The target is a DUF2203 domain-containing protein from Planctomycetota.

Target sequence: MPYNQAQVKADSNADHGKKFFSIEEANNSLGYVRRIVDDITIVYTKIVEMRRRLEELGESQFSLSPDSEYEKLMDRLGLLVDELHSMGAELKDFEKGLVDFPSRHKDREVLLCWKQGEDKVEHWHEVDTGYAGRQSIADLK

Starting minibinder sequence: DEEERRRLRRYIALFMALMRSVLRALRRALRAAEAAGASPRVIRAYRELIEEAEKEFVMEYIEFVARFRRRRRRRRQ

Folding the sequences together gives this model.
């Protein structure tokens, strides 16, 4: 009998590692989230521009220590994404600045959805539909 | 450890070479479609594919490096 209770507790612990946001919590975090996402989109733009320039110059230019600058940008982007993920939000698009906040509604998981430039978290979508399936929070049952 | 750093650097170099090769091939295909007079819809589809491929490569790189970074932190603690 004790061993069955221990197994149930272990399964519960796996579920407790994921953070779920209320609409209020997601909106309260936007000051922080917005700053991180602004940096993400800027750094990503620099990465894409650098790659495009390197491709235009051809392969002979790859011997010019591009690893140091390009790798610094990639590392910076990785740290920014880690920062966002560590507070429980999920980056969905580097260019558009799309962020999902895991949430629950009537015992099922949904994703609260925010896009850079929007004033508030006012949309949601099902776990498997993505941005294309986003709906107003007013429609959340 | 020095051997783990060498393996990471080698993996990154191979990943970067693959990424460059794939993106270059896609851009050549876009330029060929443009030269052949492909419709605006086809040109947009190529551009969207290239943009999505770039995002996927960048995300894969970040996730790989992040996992390696987490393993090193755990061993130091």
């Amino acid at each position: 009998m004790p061993y069955n209770q221990a197994q149930v507790k272990a399964d519960s612990n796996a579920d407790h590692g994921k953070k779920f946001f209320s609409i209020e919590e997601a909106n309260n975090s936007l000051g922080y989230v917005r700053r991180i996402v602004d940096d993400i989109t800027i750094v990503y733009t620099k990465i894409v521009e650098m790659r495009r320039r390197l491709e235009e110059l051809g392969e002979s230019q790859f011997s010019l220590s591009p690893d140091s600058e390009y790798e610094k940008l990639m590392d910076r982007l990785g740290l920014l994404v880690d920062e966002l993920h560590s507070m429980g939000a999920e980056l969905k698009d580097f260019e558009k600045g799309l962020v999902d906040f895991p949430s629950r509604h009537k015992d099922r998981e949904v994703l609260l959805c925010w896009k850079q430039g929007e004033d508030k978290v006012e949309h949601w979508h099902e776990v498997d539909t993505g941005y294309a399936g986003r709906q107003s929070i007013a429609d959340l049952k | 450890d020095e051997e783990e750093r060498r393996r990471l650097r080698r993996y990154i170099a191979l990943f970067m070479a693959l990424m460059r090769s794939v993106l270059r091939a896609l851009r050549r295909a876009l330029r060929a479609a443009e030269a052949a007079g492909a419709s605006p819809r086809v040109i947009r589809a190529y551009r969207e594919l290239i943009e999505e491929a770039e995002k996927e490569f960048v995300m894969e790189y970040i996730e790989f490096v992040a996992r390696f970074r987490r393993r090193r932190r755990r061993r130091r603690q």

Every structure and every change in binding described here is computed, and none has been measured.

Compare the binder mutant A13R with the incumbent, the best design so far and for now the starting one: which binds the target more tightly?

Prediction: Neither; they look equivalent. Position 13, on the binder's first helix, makes no lasting contact with the target as either alanine or arginine. The added charge finds no partner, and the incumbent stays.

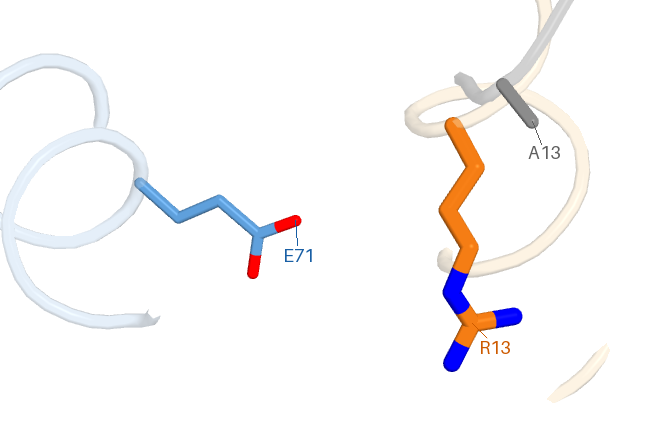
A13R near target E71, with the old side chain in gray, the new one in orange and the target's residues in blue. These views use one predicted model apiece and draw its polar contacts as dashes; the description keeps to bonds found in a majority of the models.

What happens to binding if we go with R27S and R67D together?

Prediction: It improves. On the first helix, binder R27 rests against target E55 and forms a salt bridge with it, but also lies close to the positive charge of target R52. The small, neutral S27 hydrogen-bonds to E55 without that repulsion. Binder position 67, on the second helix, has no stable contact before or after. Relief of the repulsion is a plausible cause, though neither mutation is tested alone. Both carry forward in the new incumbent.

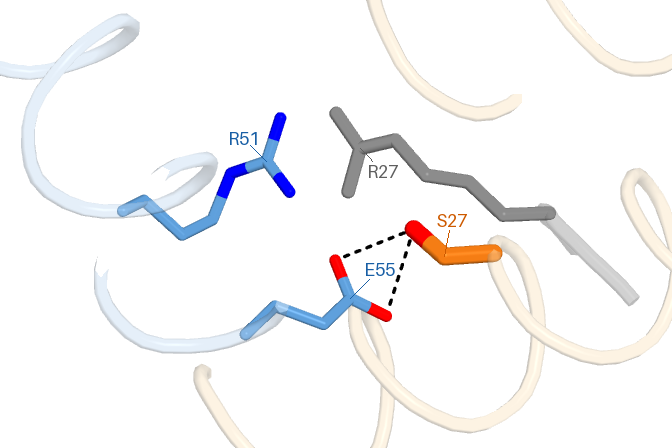
R27S beside target R51 and E55.

Can you say what Y61L does to the interaction with the target?

Prediction: It loosens the interaction greatly. Binder Y61, on the second helix, lies against target M74 and hydrogen-bonds to target D75. With leucine, the binder cannot be placed reliably on the target. Leucine has neither the broad ring nor the hydroxyl, so the loss of either could be responsible.

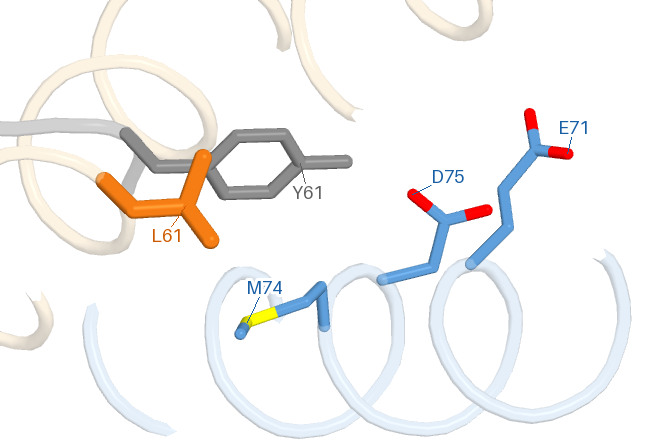
Y61L with target E71, M74 and D75.

If a mutant carrying E54M and Y61I were made, would it lose grip on the target?

Prediction: Yes, its grip would loosen sharply. Binder E54, also on the second helix, touches target V48 and pairs with the charge of target R51. Methionine cannot form that salt bridge, and isoleucine cannot supply the hydrogen bond from binder Y61 to target D75. No trustworthy model of the complex emerges, and the blame cannot be divided between the mutations.

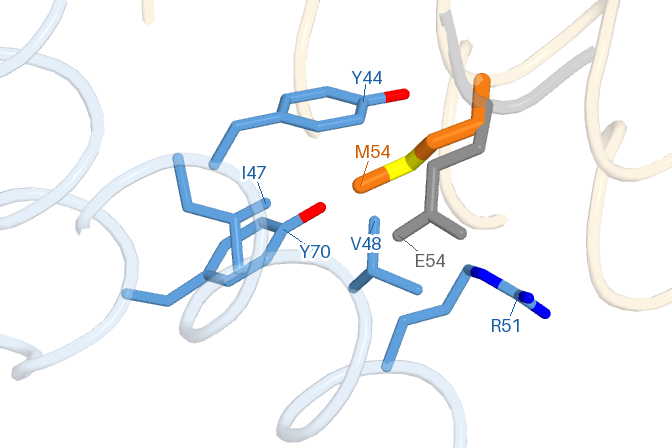
E54M among target Y44, I47, V48, R51 and Y70.

Set the R75M mutant beside the incumbent: which holds the target more tightly?

Prediction: Neither; they come out about level. Binder position 75 sits near the end of the second helix, where neither arginine nor methionine engages the target. R75 is retained.

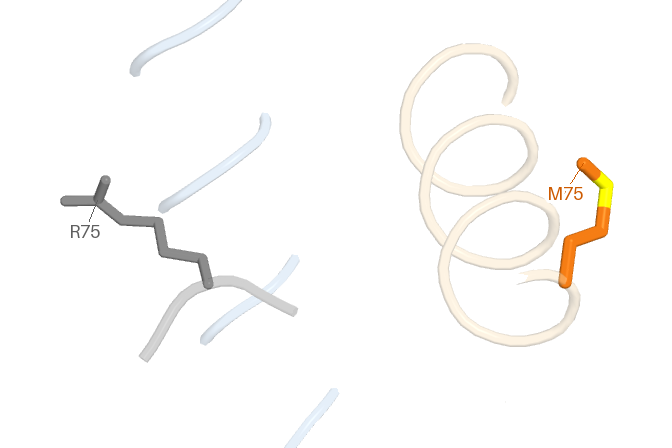
R75M, with the old binder overlaid on the new pose and no target residue close enough to draw.

What becomes of binding with M19R and R74A?

Prediction: Binding gets weaker. Binder M19, on the first helix, leans on target Y70. Arginine keeps that contact, adds a hydrogen bond to Y70 and reaches target R51, but in doing so brings two positive charges together. Binder K55 also loses touch with target Y44. Since binder position 74 stays clear of the target in both forms, repulsion at position 19 is the likelier cause, although it is not isolated.

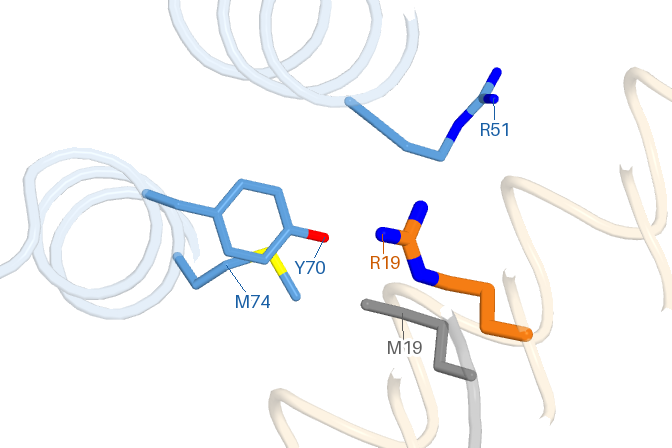
M19R with target R51, Y70 and M74.

What would you say K55F does to the interaction?

Prediction: It loosens it severely. Binder K55, on the second helix, lies against target Y44, D93 and E95 and forms salt bridges with the two acids. Phenylalanine replaces a flexible, charged chain with a rigid, neutral ring. The mutant has no dependable bound arrangement, so this result alone cannot separate charge from shape.

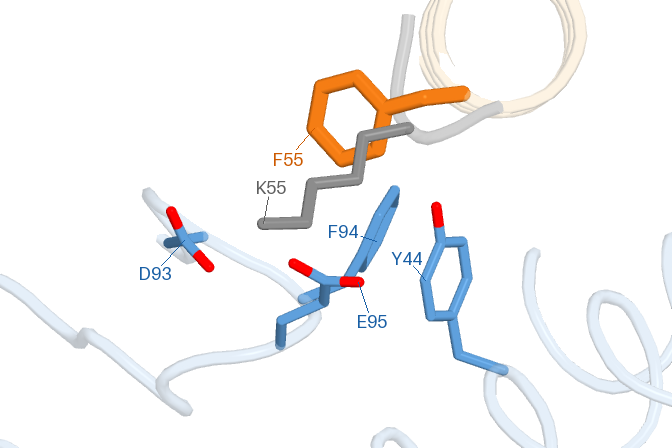
K55F with target Y44, D93, F94 and E95.

Would a mutant with L23P and I50T lose its hold on the target?

Prediction: Yes, its hold would weaken. Binder L23, on the first helix, presses against target R51, which binder I50 grazes from the second helix. Neither replacement keeps a contact. Binder M16 and M19 also come away from target Y70, and binder Y61 loses its hydrogen bond to target D75. Such widespread losses would fit proline distorting the helix, though I50T may contribute.

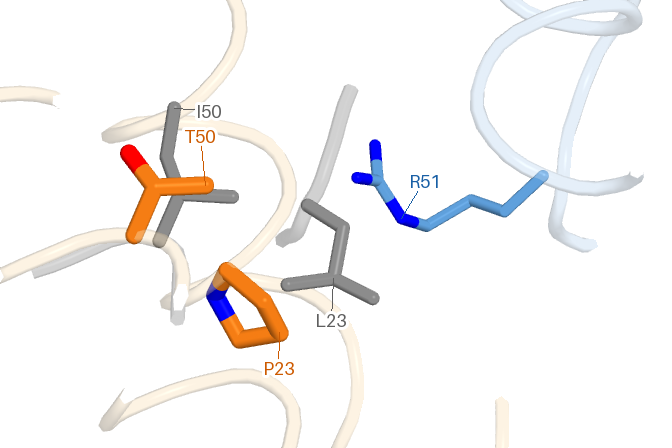
L23P and I50T near target R51.

Which binds more tightly, the incumbent or a mutant combining E54K and K55Y?

Prediction: The incumbent, by a wide margin. E54K puts a positive charge where the binder had an acid paired with target R51, while K55Y removes the charge that paired with target D93 and E95. Upsetting both neighboring pairings may explain the result, but the modelled complex is too uncertain to show new contacts.

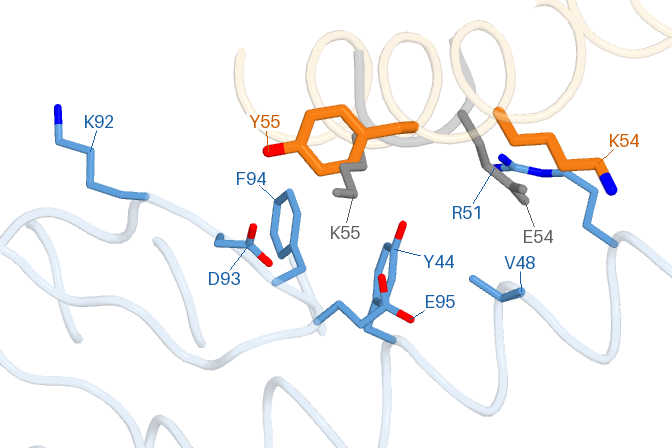
E54K and K55Y with target residues including Y44, V48, R51, D93 and E95.

What happens to binding if we choose R74Y?

Prediction: Nothing really; it is roughly unchanged. Binder position 74, late in the second helix, finds no lasting partner on the target with either side chain. The mutation is not kept.

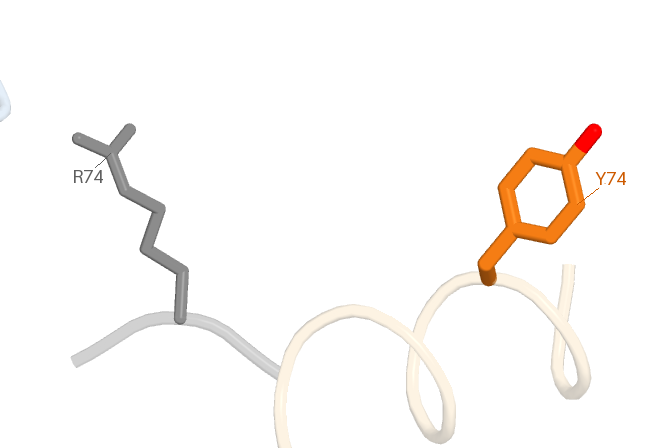
R74Y, with the old binder laid onto the new pose and no target residue within drawing range.

Can you say how R69M affects the interaction?

Prediction: Nothing notable happens; the interaction holds. Binder R69, on the second helix, forms a salt bridge with target D75, and methionine puts no contact in its place. Binder K55 also stops resting on target E95, and binder I62 on target V81. The contacts do not explain why these losses cost so little. The incumbent keeps R69.

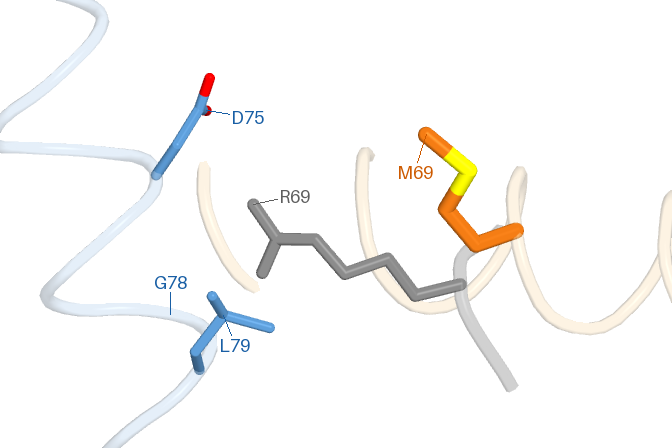
R69M near target D75, G78 and L79.

If K55Y were made on its own, would the binder lose grip?

Prediction: Yes, its grip would loosen. Tyrosine touches target Y44 and F94 but gives up the salt bridges to target D93 and E95. New contacts appear elsewhere: binder R20 meets target L64, binder E54 hydrogen-bonds to target Y70, and binder E51 leaves the like charge of E95 and pairs with target R52. These gains evidently do not make up for the change at position 55.

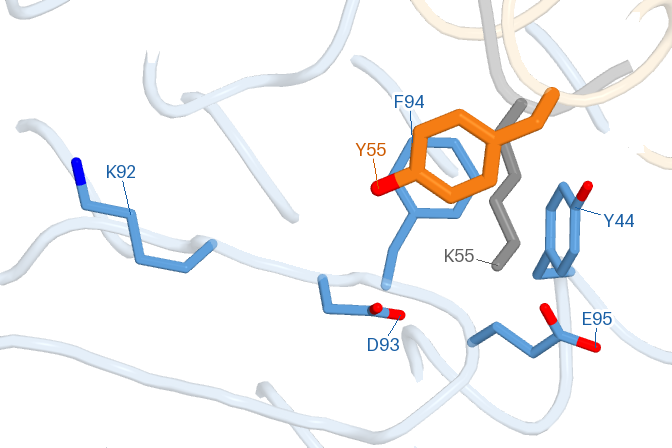
K55Y with target Y44, K92, D93, F94 and E95.

Compare the E54W mutant with the incumbent: which is the tighter binder?

Prediction: The incumbent, by far. Tryptophan spreads across target Y44, I47, R51 and Y70, but the glutamate's salt bridge to R51 and its contact with target V48 are gone. The binder's first helix suffers too: M19 leaves target Y70, L23 leaves target R51, and S27 loses its hydrogen bond to target E55. The bulky ring may crowd that helix away from the target while also removing a useful charge.

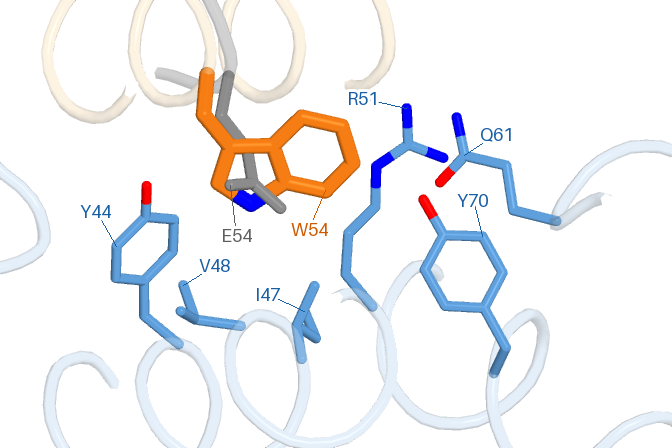
E54W among target Y44, I47, V48, R51 and Y70.

What happens to binding if we go with K55M?

Prediction: Very little; it stays about the same. Methionine lies against target D93 and F94 and makes a backbone hydrogen bond with target Y44. The lysine's salt bridges are gone, as is the hydrogen bond from binder S27 to target E55. Charge at binder position 55 therefore seems dispensable, and what methionine shares with lysine is a slender, flexible chain. With no gain, K55 stays.

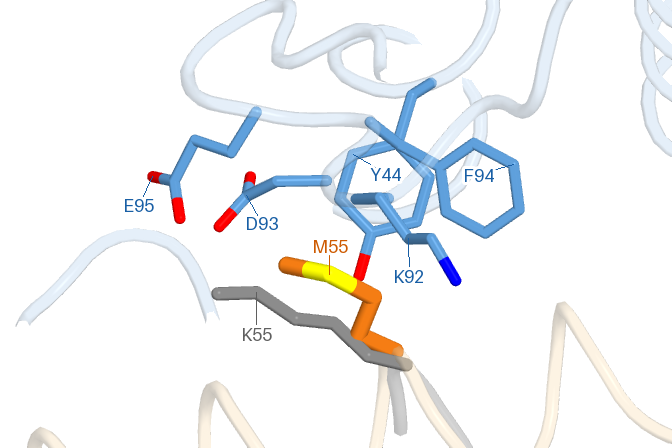
K55M with target Y44, K92, D93, F94 and E95.

Can you say what K55W does to the interaction with the target?

Prediction: It loosens it a great deal. Tryptophan meets target K92, D93 and F94, but forms neither of the lysine's salt bridges. Target Y44 loses its contact with both this position and binder V58. All three aromatic replacements fare worse while methionine holds level, which suggests that the trouble is a bulky, rigid ring more than the missing charge.

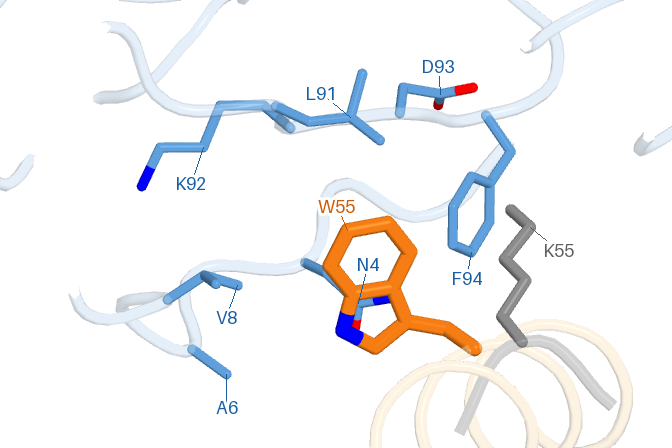
K55W with target residues including L91, K92, D93 and F94.

If the R20L mutant were made, would it lose grip on the target?

Prediction: No, its grip would tighten. Binder R20, on the first helix, forms a salt bridge with target D67. Leucine gives that up and settles against target R51, which binder L23 also touches, while binder K55 stops resting on target E95. A nonpolar side chain can lie along the hydrocarbon stem of R51 without bringing another positive charge near it, which may be worth more than the lost bridge. The mutation is kept.

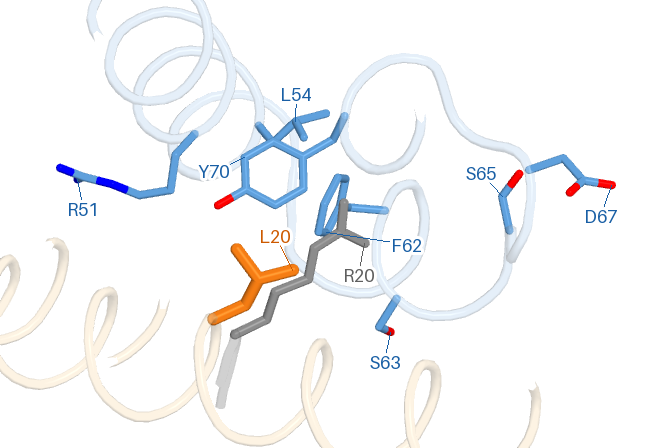
R20L with target residues including R51, L54, F62, D67 and Y70.

This last incumbent is the best design overall. It carries R20L, R27S and R67D, and is predicted to bind far better than the starting minibinder, through a confidently modelled interface.

Final sequence: DEEERRRLRRYIALFMALMLSVLRALSRALRAAEAAGASPRVIRAYRELIEEAEKEFVMEYIEFVADFRRRRRRRRQ

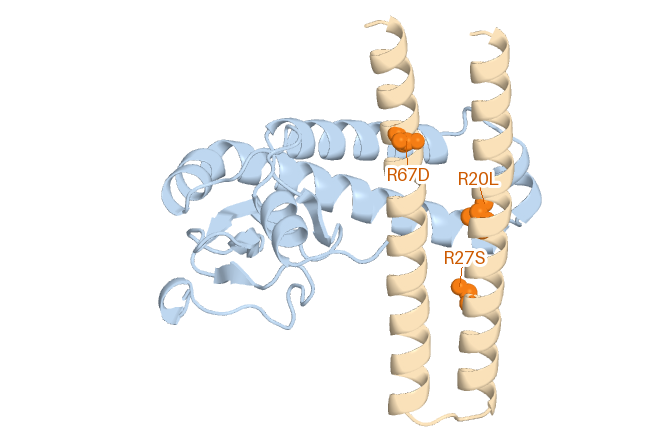
The final complex, with the target in pale blue, the binder in pale orange and the side chains changed by R20L, R27S and R67D as orange spheres.

So what does this target want from a binder? Along the first helix, the predictions favor nonpolar side chains: binder M16 and M19 against target Y70, and binder L20 and L23 against target R51. The small, polar S27 reaches target E55, though its benefit is seen only together with R67D. Arginine looks less suitable at binder positions 19, 20 and 27, near the positive charges of target R51 and R52, but only position 20 is tested alone.

On the second helix, the predictions favor glutamate at 54 to pair with target R51, a slender lysine or methionine at 55 beside target Y44 and D93, and tyrosine at 61 against target M74 and D75. Binder V58, M59 and I62 form a nonpolar patch around target F94, although no mutation tests them. The changes to avoid are aromatic rings at 55, tryptophan at 54, leucine in place of Y61 and probably proline within the first helix. The single substitutions tried at binder positions 13, 69, 74 and 75 make little difference to predicted binding.